# A nanobody against a Sphingomonas DUF192 protein

The nanobody covers a surface built mostly from loops on its target, a DUF192 domain-containing protein from an unclassified Sphingomonas. The patch includes aromatic rings, basic side chains and a short stretch of helix.

Target sequence: MRNVVTSFTSDSAEKVAGSSRIVSVRITGAGGDHVFQAELACTEAEQLRGLMFRTDLVPESAMLFAPYPPDGSEPRETSFWMKDTPSSLDILFVRADGTIAQIAENTVPFSKASIPSGEPVSAVLELCAGRVSELGISETDLVSWSAIGEYNRHA

Starting nanobody: QVQLQESGGGLVQAGGSLRLSCAASGSISSNNNRGWYRQAPGKQRELLASIDDDGETEYADSVKDRFTISRDNAKNTVYLQINSLKPEDTAVYYCNSADPGDGNWGDIYWGQGTQVTVSS

Co-folded model of the target and the binder:
């Protein structure tokens, strides 16, 4: 089950209202193993919102967009942008087999320029900008995840 | 569905100019974002220019002095004026339309590409 994320979602872990789902995302490669406790955006509404208007991110923050498409249909090429997104991000576009199709590092806050995945993908992982470089993450790495608890509440 | 059709490519002498066009048809949203890319053999597709629904543009440093993107929303068409062409500009040029709706991600559509060949 997803745990509470951020400083304001827990007052002794009692303030979870609604479903703020956290998944443990692992990135494995030559730079080592790295685990992120990512907010899960699994529905269309959650994925459209993403990290728009968020000013509360900390360096360990992450958001996993899965599955893409959110209706469970076949993977398609997607495009992200930074409209209304104040924090610079590193964006990883993940294929159905967990390999990385592309990494867009240090995205420009508020930019409406498209950031295409370049090929069909089934998930997207957003990290704070600079994390990919700091941790030595590359396109040869593998991304995997499992929800704690309600993993299969998709759609 | 959105369908994109590029035109305006061809063979041109070094120093010359071409105007590429990308007409969109189908269910295109009013806040779509349009871009031009190119791909030379053996290379990854490279972003050249983008233009958003408000008309704000961004350019790759390699082309910002020679290329100009513009859009005509009445015709659902974007243009790329490519001036002072060099042999290294030889590539297939692609346009795209990114249609995130009201959110920050969504489907992206590509045209089939138009060849630009610059001879010395």
């Amino acid at each position: 089950m997803r745990n509470v994320v951020t400083s304001f979602t827990s007052d002794s872990a009692e303030k979870v209202a609604g479903s703020s789902r956290i998944v443990s995302v692992r990135i494995t490669g030559a730079g080592g193993d790295h685990v992120f406790q990512a907010e899960l955006a699994c529905t269309e509404a959650e994925q459209l919102r993403g990290l728009m208007f968020r000013t509360d991110l900390v360096p360990e923050s992450a958001m996993l967009f899965a599955p893409y498409p959110p209706d469970g249909s076949e993977p398609r090429e997607t495009s992200f942008w930074m409209k209304d997104t104040p924090s610079s991000l590193d964006i990883l576009f993940v294929r159905a087999d967990g390999t990385i199709a592309q990494i867009a590092e240090n995205t420009v806050p508020f930019s409406k320029a498209s950031i295409p995945s370049g090929e069909p993908v089934s998930a997207v992982l957003e990290l704070c900008a600079g994390r990919v470089s700091e941790l030595g993450i590359s396109e040869t790495d593998l991304v995997s995840w499992s929800a704690i608890g309600e993993y299969n509440r998709h759609a | 569905q959105v369908q994109l059709q590029e035109s305006g490519g061809g063979l041109v002498q070094a120093g010359g100019s071409l105007r590429l066009s990308c007409a969109a048809s189908g269910s295109i949203s009013s806040n779509n974002n349009r871009g031009w890319y190119r791909q030379a053999p053996g290379k990854q597709r490279e972003l050249l220019a983008s233009i958003d629904d408000d008309g704000e543009t961004e350019y790759a440093d390699s082309v910002k002095d020679r290329f100009t993107i513009s859009r005509d929303n009445a015709k659902n068409t974007v243009y790329l004026q490519i001036n002072s062409l060099k042999p290294e500009d030889t590539a297939v040029y692609y346009c795209n339309s990114a249609d995130p709706g009201d959110g920050n991600w969504g489907d992206i559509y590509w045209g089939q590409g138009t060849q630009v060949t610059v001879s010395s």

The binder's CDR3 lies along target residues R76 to W81 and reaches Q47, L48, Y68 and P70, while CDR1 and CDR2 meet the loop around target K112. Numbering is sequential along each chain and follows no antibody scheme.

All structures and binding outcomes here are predictions, with no experimental measurements behind them. Each mutant is compared with the parent, the best design so far, and every swap is in the binder.

## The faces around target F80, W81 and K112

The first mutant pairs N33M in CDR1 with E58T in CDR2. Binder N33 rests against target W81 and hydrogen-bonds to S114 and the K112 backbone, while binder E58 hydrogen-bonds to target S111. The mutant is predicted to bind worse, and no reliable pose emerges. Methionine cannot reproduce the amide's hydrogen bonds, but either swap could be responsible.

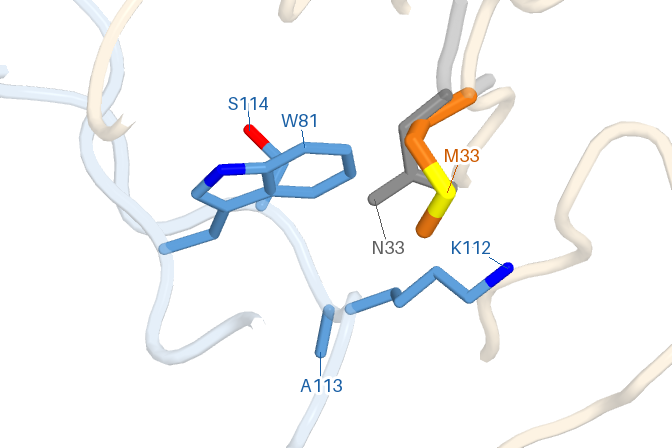
N33M is shown with target W81, K112, A113 and S114, with the old side chain gray, the new one orange and the target's residues blue. Dashes in these pictures mark polar contacts in a single prediction; some don't hold up in repeat predictions, and the text doesn't count them.

W105Q replaces a CDR3 tryptophan that touches target Q47, L48, Y68, P70 and F80 and hydrogen-bonds to the Q47 backbone. Predicted binding is essentially unchanged, and the parent stays. Glutamine keeps only the F80 contact, so the contacts do not explain why it is tolerated.

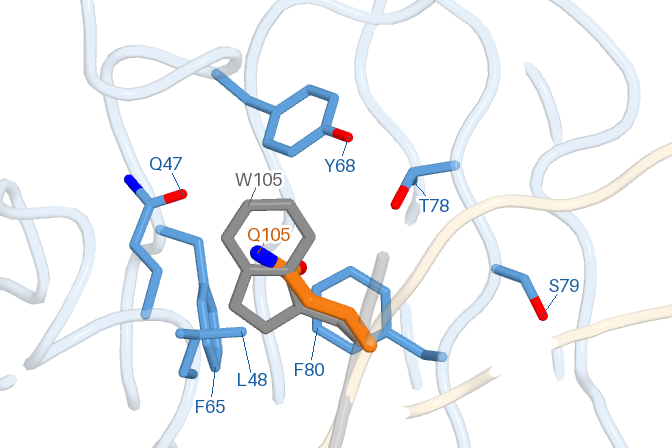
W105Q is shown among target Q47, L48, Y68 and F80.

G103L adds a side chain to a CDR3 glycine whose backbone hydrogen-bonds to target W81. The swap is predicted to diminish binding, and the complex cannot be placed with confidence. Leucine may crowd the site or disfavor a backbone shape that glycine adopts easily.

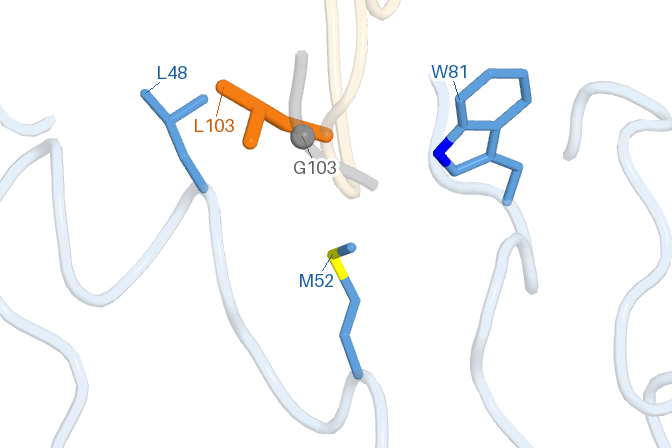
G103L appears beside target L48, M52 and W81.

D54N neutralizes a CDR2 aspartate that forms a salt bridge with target K112. Predicted binding stays about the same, and the swap is not kept. Asparagine makes no lasting contact, which suggests that this bridge is dispensable, perhaps because binder D52 also pairs with that lysine.

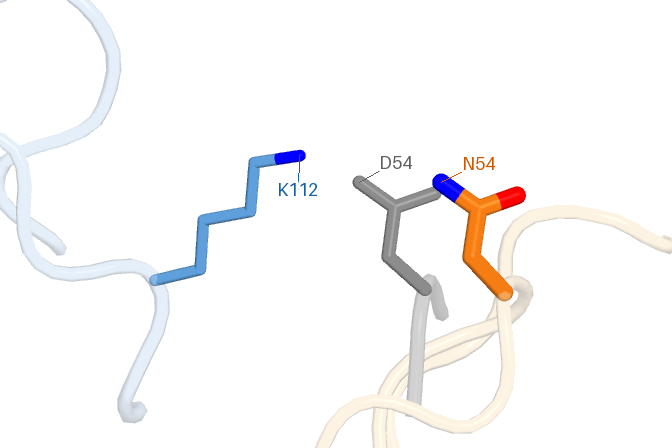
D54N is drawn with target K112.

N33D and D53S come together. Binder N33 contacts target W81, K112 and S114, whereas D53 in CDR2 has no steady partner. This mutant is predicted to bind far worse and yields no dependable pose. Aspartate lacks the amide donor that probably bonds to the K112 backbone, although the effect of D53S cannot be separated out.

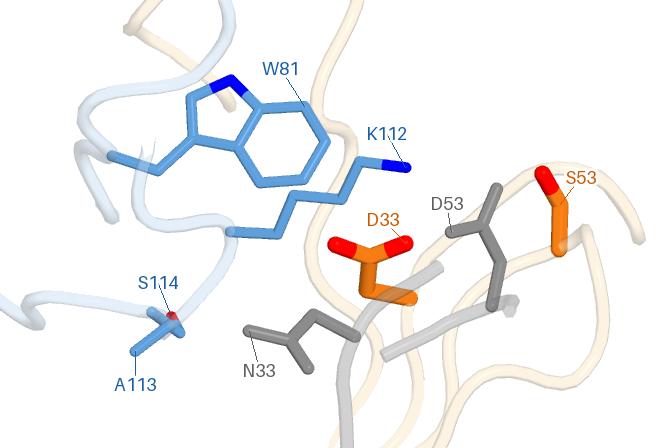
N33D and D53S are shown with target W81, K112, A113 and S114.

Another pairing, N33W with E58T, alters the asparagine between target W81 and K112 and the glutamate bonded to target S111. Predicted binding is reduced, and the new contacts are uncertain. Tryptophan may be too large for this polar niche, but E58T, shared with the methionine mutant, could account for both losses.

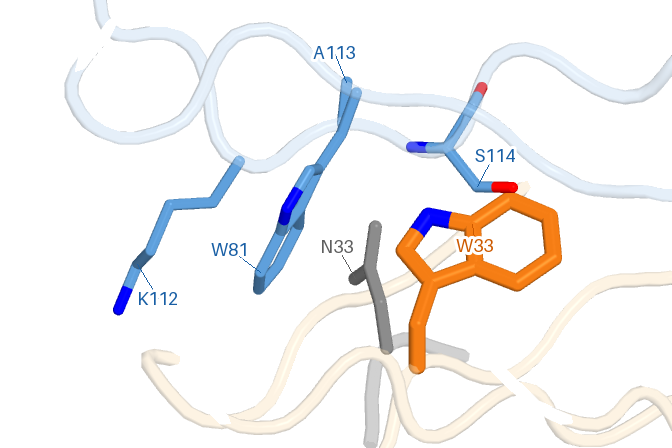
N33W appears with target W81, K112, A113 and S114.

D52E lengthens the CDR2 aspartate that touches target K112 and forms a salt bridge with it, while G103S changes the glycine bonded to target W81. The pair is predicted to diminish binding and leaves the pose unresolved. Taken with G103L, this fits a preference for glycine at 103, though the longer acid may also contribute.

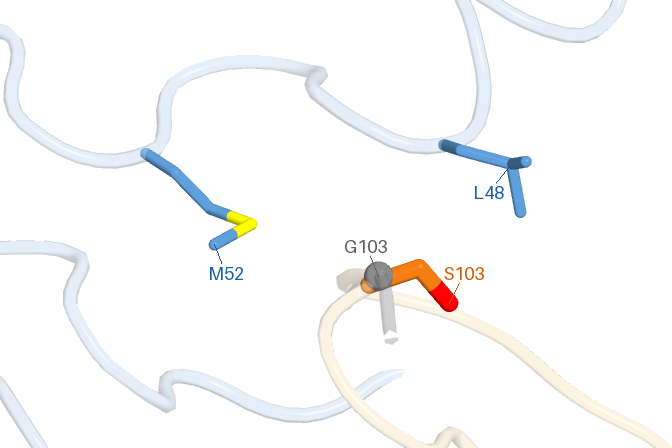
G103S is drawn near target L48 and M52.

## CDR3 along target R76 to W81

D52S removes the acid paired with target K112, and G106Q replaces a glycine whose backbone hydrogen-bonds to target T78 and S79. The mutant is predicted to bind worse, with no trustworthy geometry to inspect. A side chain at 106 could disturb the close approach of the two backbones, but the lost charge is also a candidate.

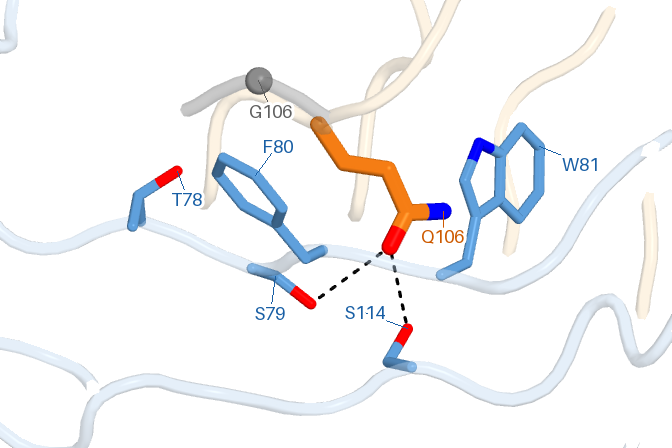
G106Q is shown with target T78, S79, F80, W81 and S114.

D107R reverses the charge of a CDR3 residue that hydrogen-bonds to target Y68 and forms a salt bridge with R76. Predicted binding is reduced. No clear pose is available, but repulsion between the new arginine and target R76 is a likely cause.

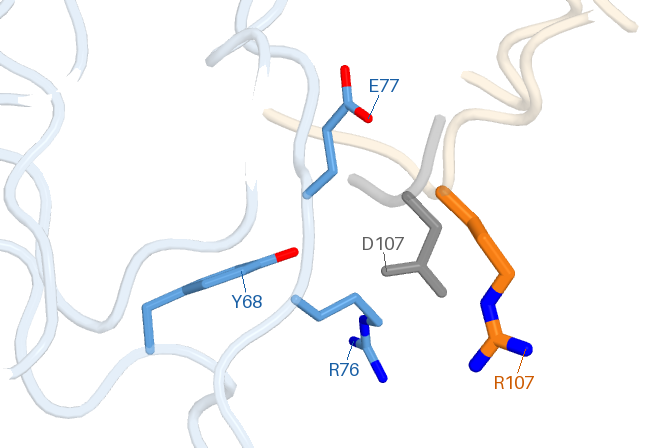
D107R appears with target Y68, R76 and E77.

P100V exchanges a CDR3 proline that leans on target W81. The swap is predicted to boost binding, and this mutant becomes the parent. Valine still touches W81, while the binder's framework residue Y37 loses contact with target P116. These contacts do not explain the gain; removing proline's backbone constraint may let the loop settle more comfortably.

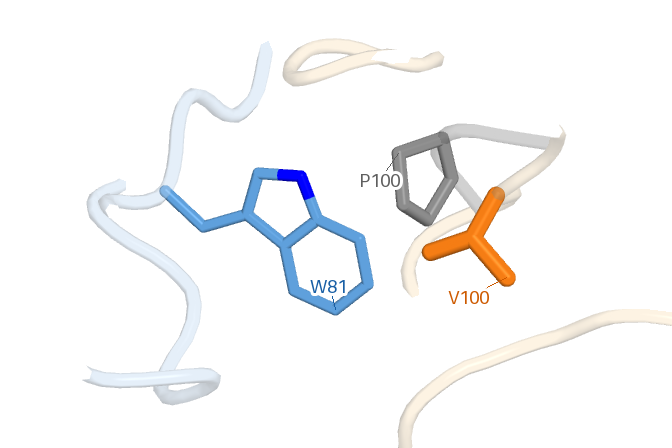
P100V is drawn beside target W81.

On this parent, S50Y enlarges a CDR2 serine with no steady target contact, and G106L replaces the glycine paired with the backbone of target S79. Predicted binding is greatly reduced, and no convincing pose is found. Both mutants that replace G106 fare worse, consistent with a need for glycine, although each carries a second swap.

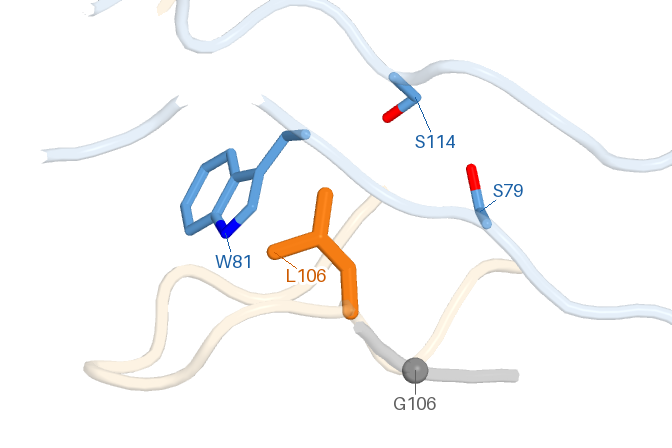
G106L is shown with target S79, W81 and S114.

## The CDR3 tip near target L48

N104R changes a residue that touches target M52 and makes backbone-to-backbone hydrogen bonds with L48 and W81. The mutant is predicted to bind better, so R104 joins V100 in the parent. Arginine keeps those backbone bonds and lies against target L48, M52 and F80. It also hydrogen-bonds to T85 and the W81 backbone and forms a salt bridge with E126. Its long chain probably suits the nonpolar surroundings while carrying a positive charge to the acid beyond them.

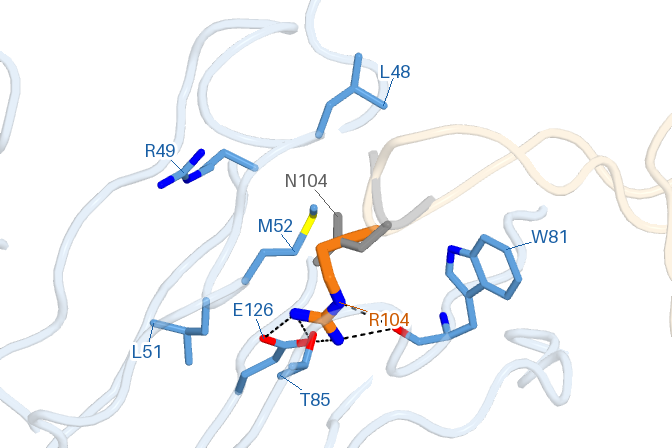
N104R appears among target L48, M52, W81, T85 and E126.

W105L replaces the neighboring tryptophan, which still spans target Q47, L48, Y68, P70 and F80. Predicted binding is reduced. Leucine reaches only Y68 and F80; elsewhere, binder G106 gains a backbone hydrogen bond to target T78, and binder G101 loses one to target K83. Lost surface alone is a poor explanation, since glutamine is tolerated with less contact. Leucine's branched, nonpolar shape or the different parent may matter.

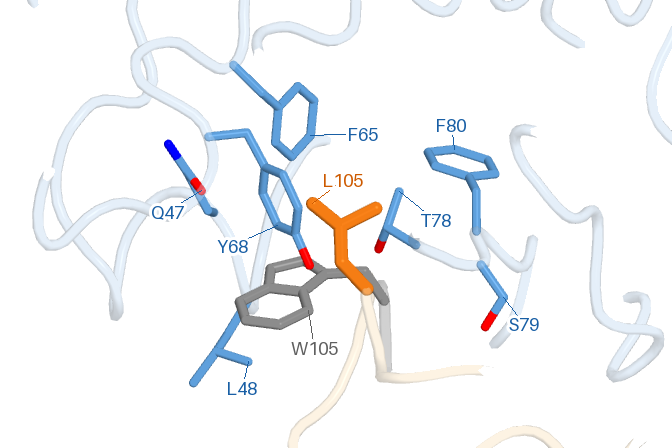
W105L is drawn with target Q47, L48, Y68 and F80.

## The CDR3 flanks and CDR2

V100F enlarges the valine against target W81, while I108V trims an isoleucine that touches target E77, T78, S79 and P116. Together they are predicted to boost binding, and both pass into the parent. Phenylalanine contacts target S79, F80, W81 and S114, and V108 keeps all its neighbors except P116.

Elsewhere, binder D53 now touches target W81 and binder D54 leans on target K112. The binder's backbone gains the bond from G106 to target T78 and loses the one from G101 to target K83. Broader aromatic packing is a plausible reason for the gain, but neither swap is tested alone.

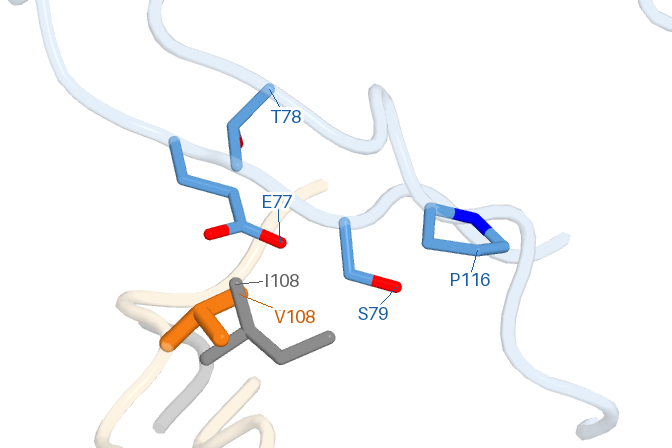
I108V is shown with target E77, T78, S79 and P116.

D52M replaces an aspartate that, in this parent, touches target K112 without a salt bridge. Predicted binding is about level, so the parent is retained. Methionine contacts target W81 and K112. Binder Y37, E56 and E58 gain polar links to target S114, K112 and S111, respectively. However, binder N33 and D53 lose contact with W81, and N33 loses its bond to S114. These gains and losses may cancel.

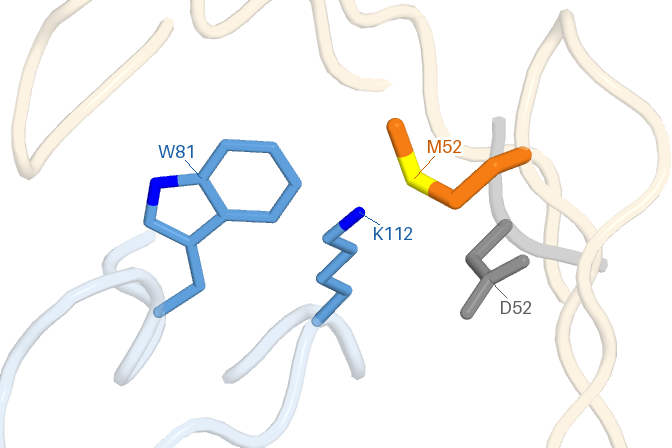
D52M appears with target W81 and K112.

## The whole interface

The best design carries P100F, N104R and I108V. It is predicted to bind far better than the starting nanobody, with moderate confidence in the modelled interface.

Final nanobody: QVQLQESGGGLVQAGGSLRLSCAASGSISSNNNRGWYRQAPGKQRELLASIDDDGETEYADSVKDRFTISRDNAKNTVYLQINSLKPEDTAVYYCNSADFGDGRWGDVYWGQGTQVTVSS

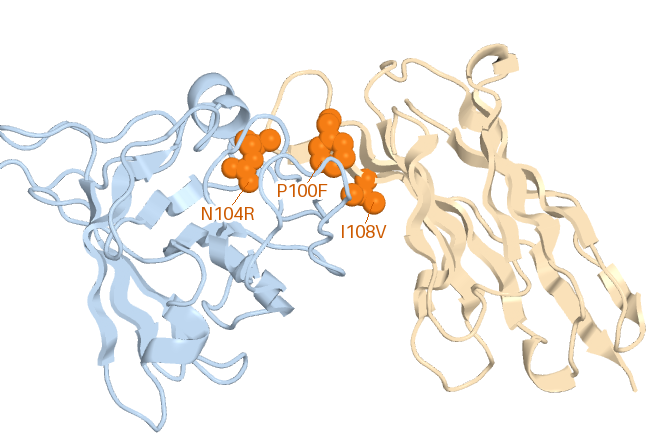
The final complex shows the target in pale blue and the binder in pale orange, with side chains that differ from the start as orange spheres.

The predictions favor a CDR3 that hydrogen-bonds through its backbone to target L48, T78, S79 and W81. Arginine at binder position 104, reaching target E126, has direct support from a single swap. Position 100 favors a hydrophobic residue other than proline against W81, with phenylalanine doing best in company with V108. Position 107 favors aspartate over arginine opposite target R76, and position 105 accepts tryptophan or, in the starting design, glutamine.

Around target K112, the favored design keeps the binder's N33 amide and an acidic CDR2, although D52 and D54 each tolerate a neutral replacement in the parent tested. The predictions argue against leucine at 103 or 105 and a positive charge at 107. They also suggest keeping glycine at 103 and 106 and asparagine at 33, though the evidence for the last two comes only from paired swaps.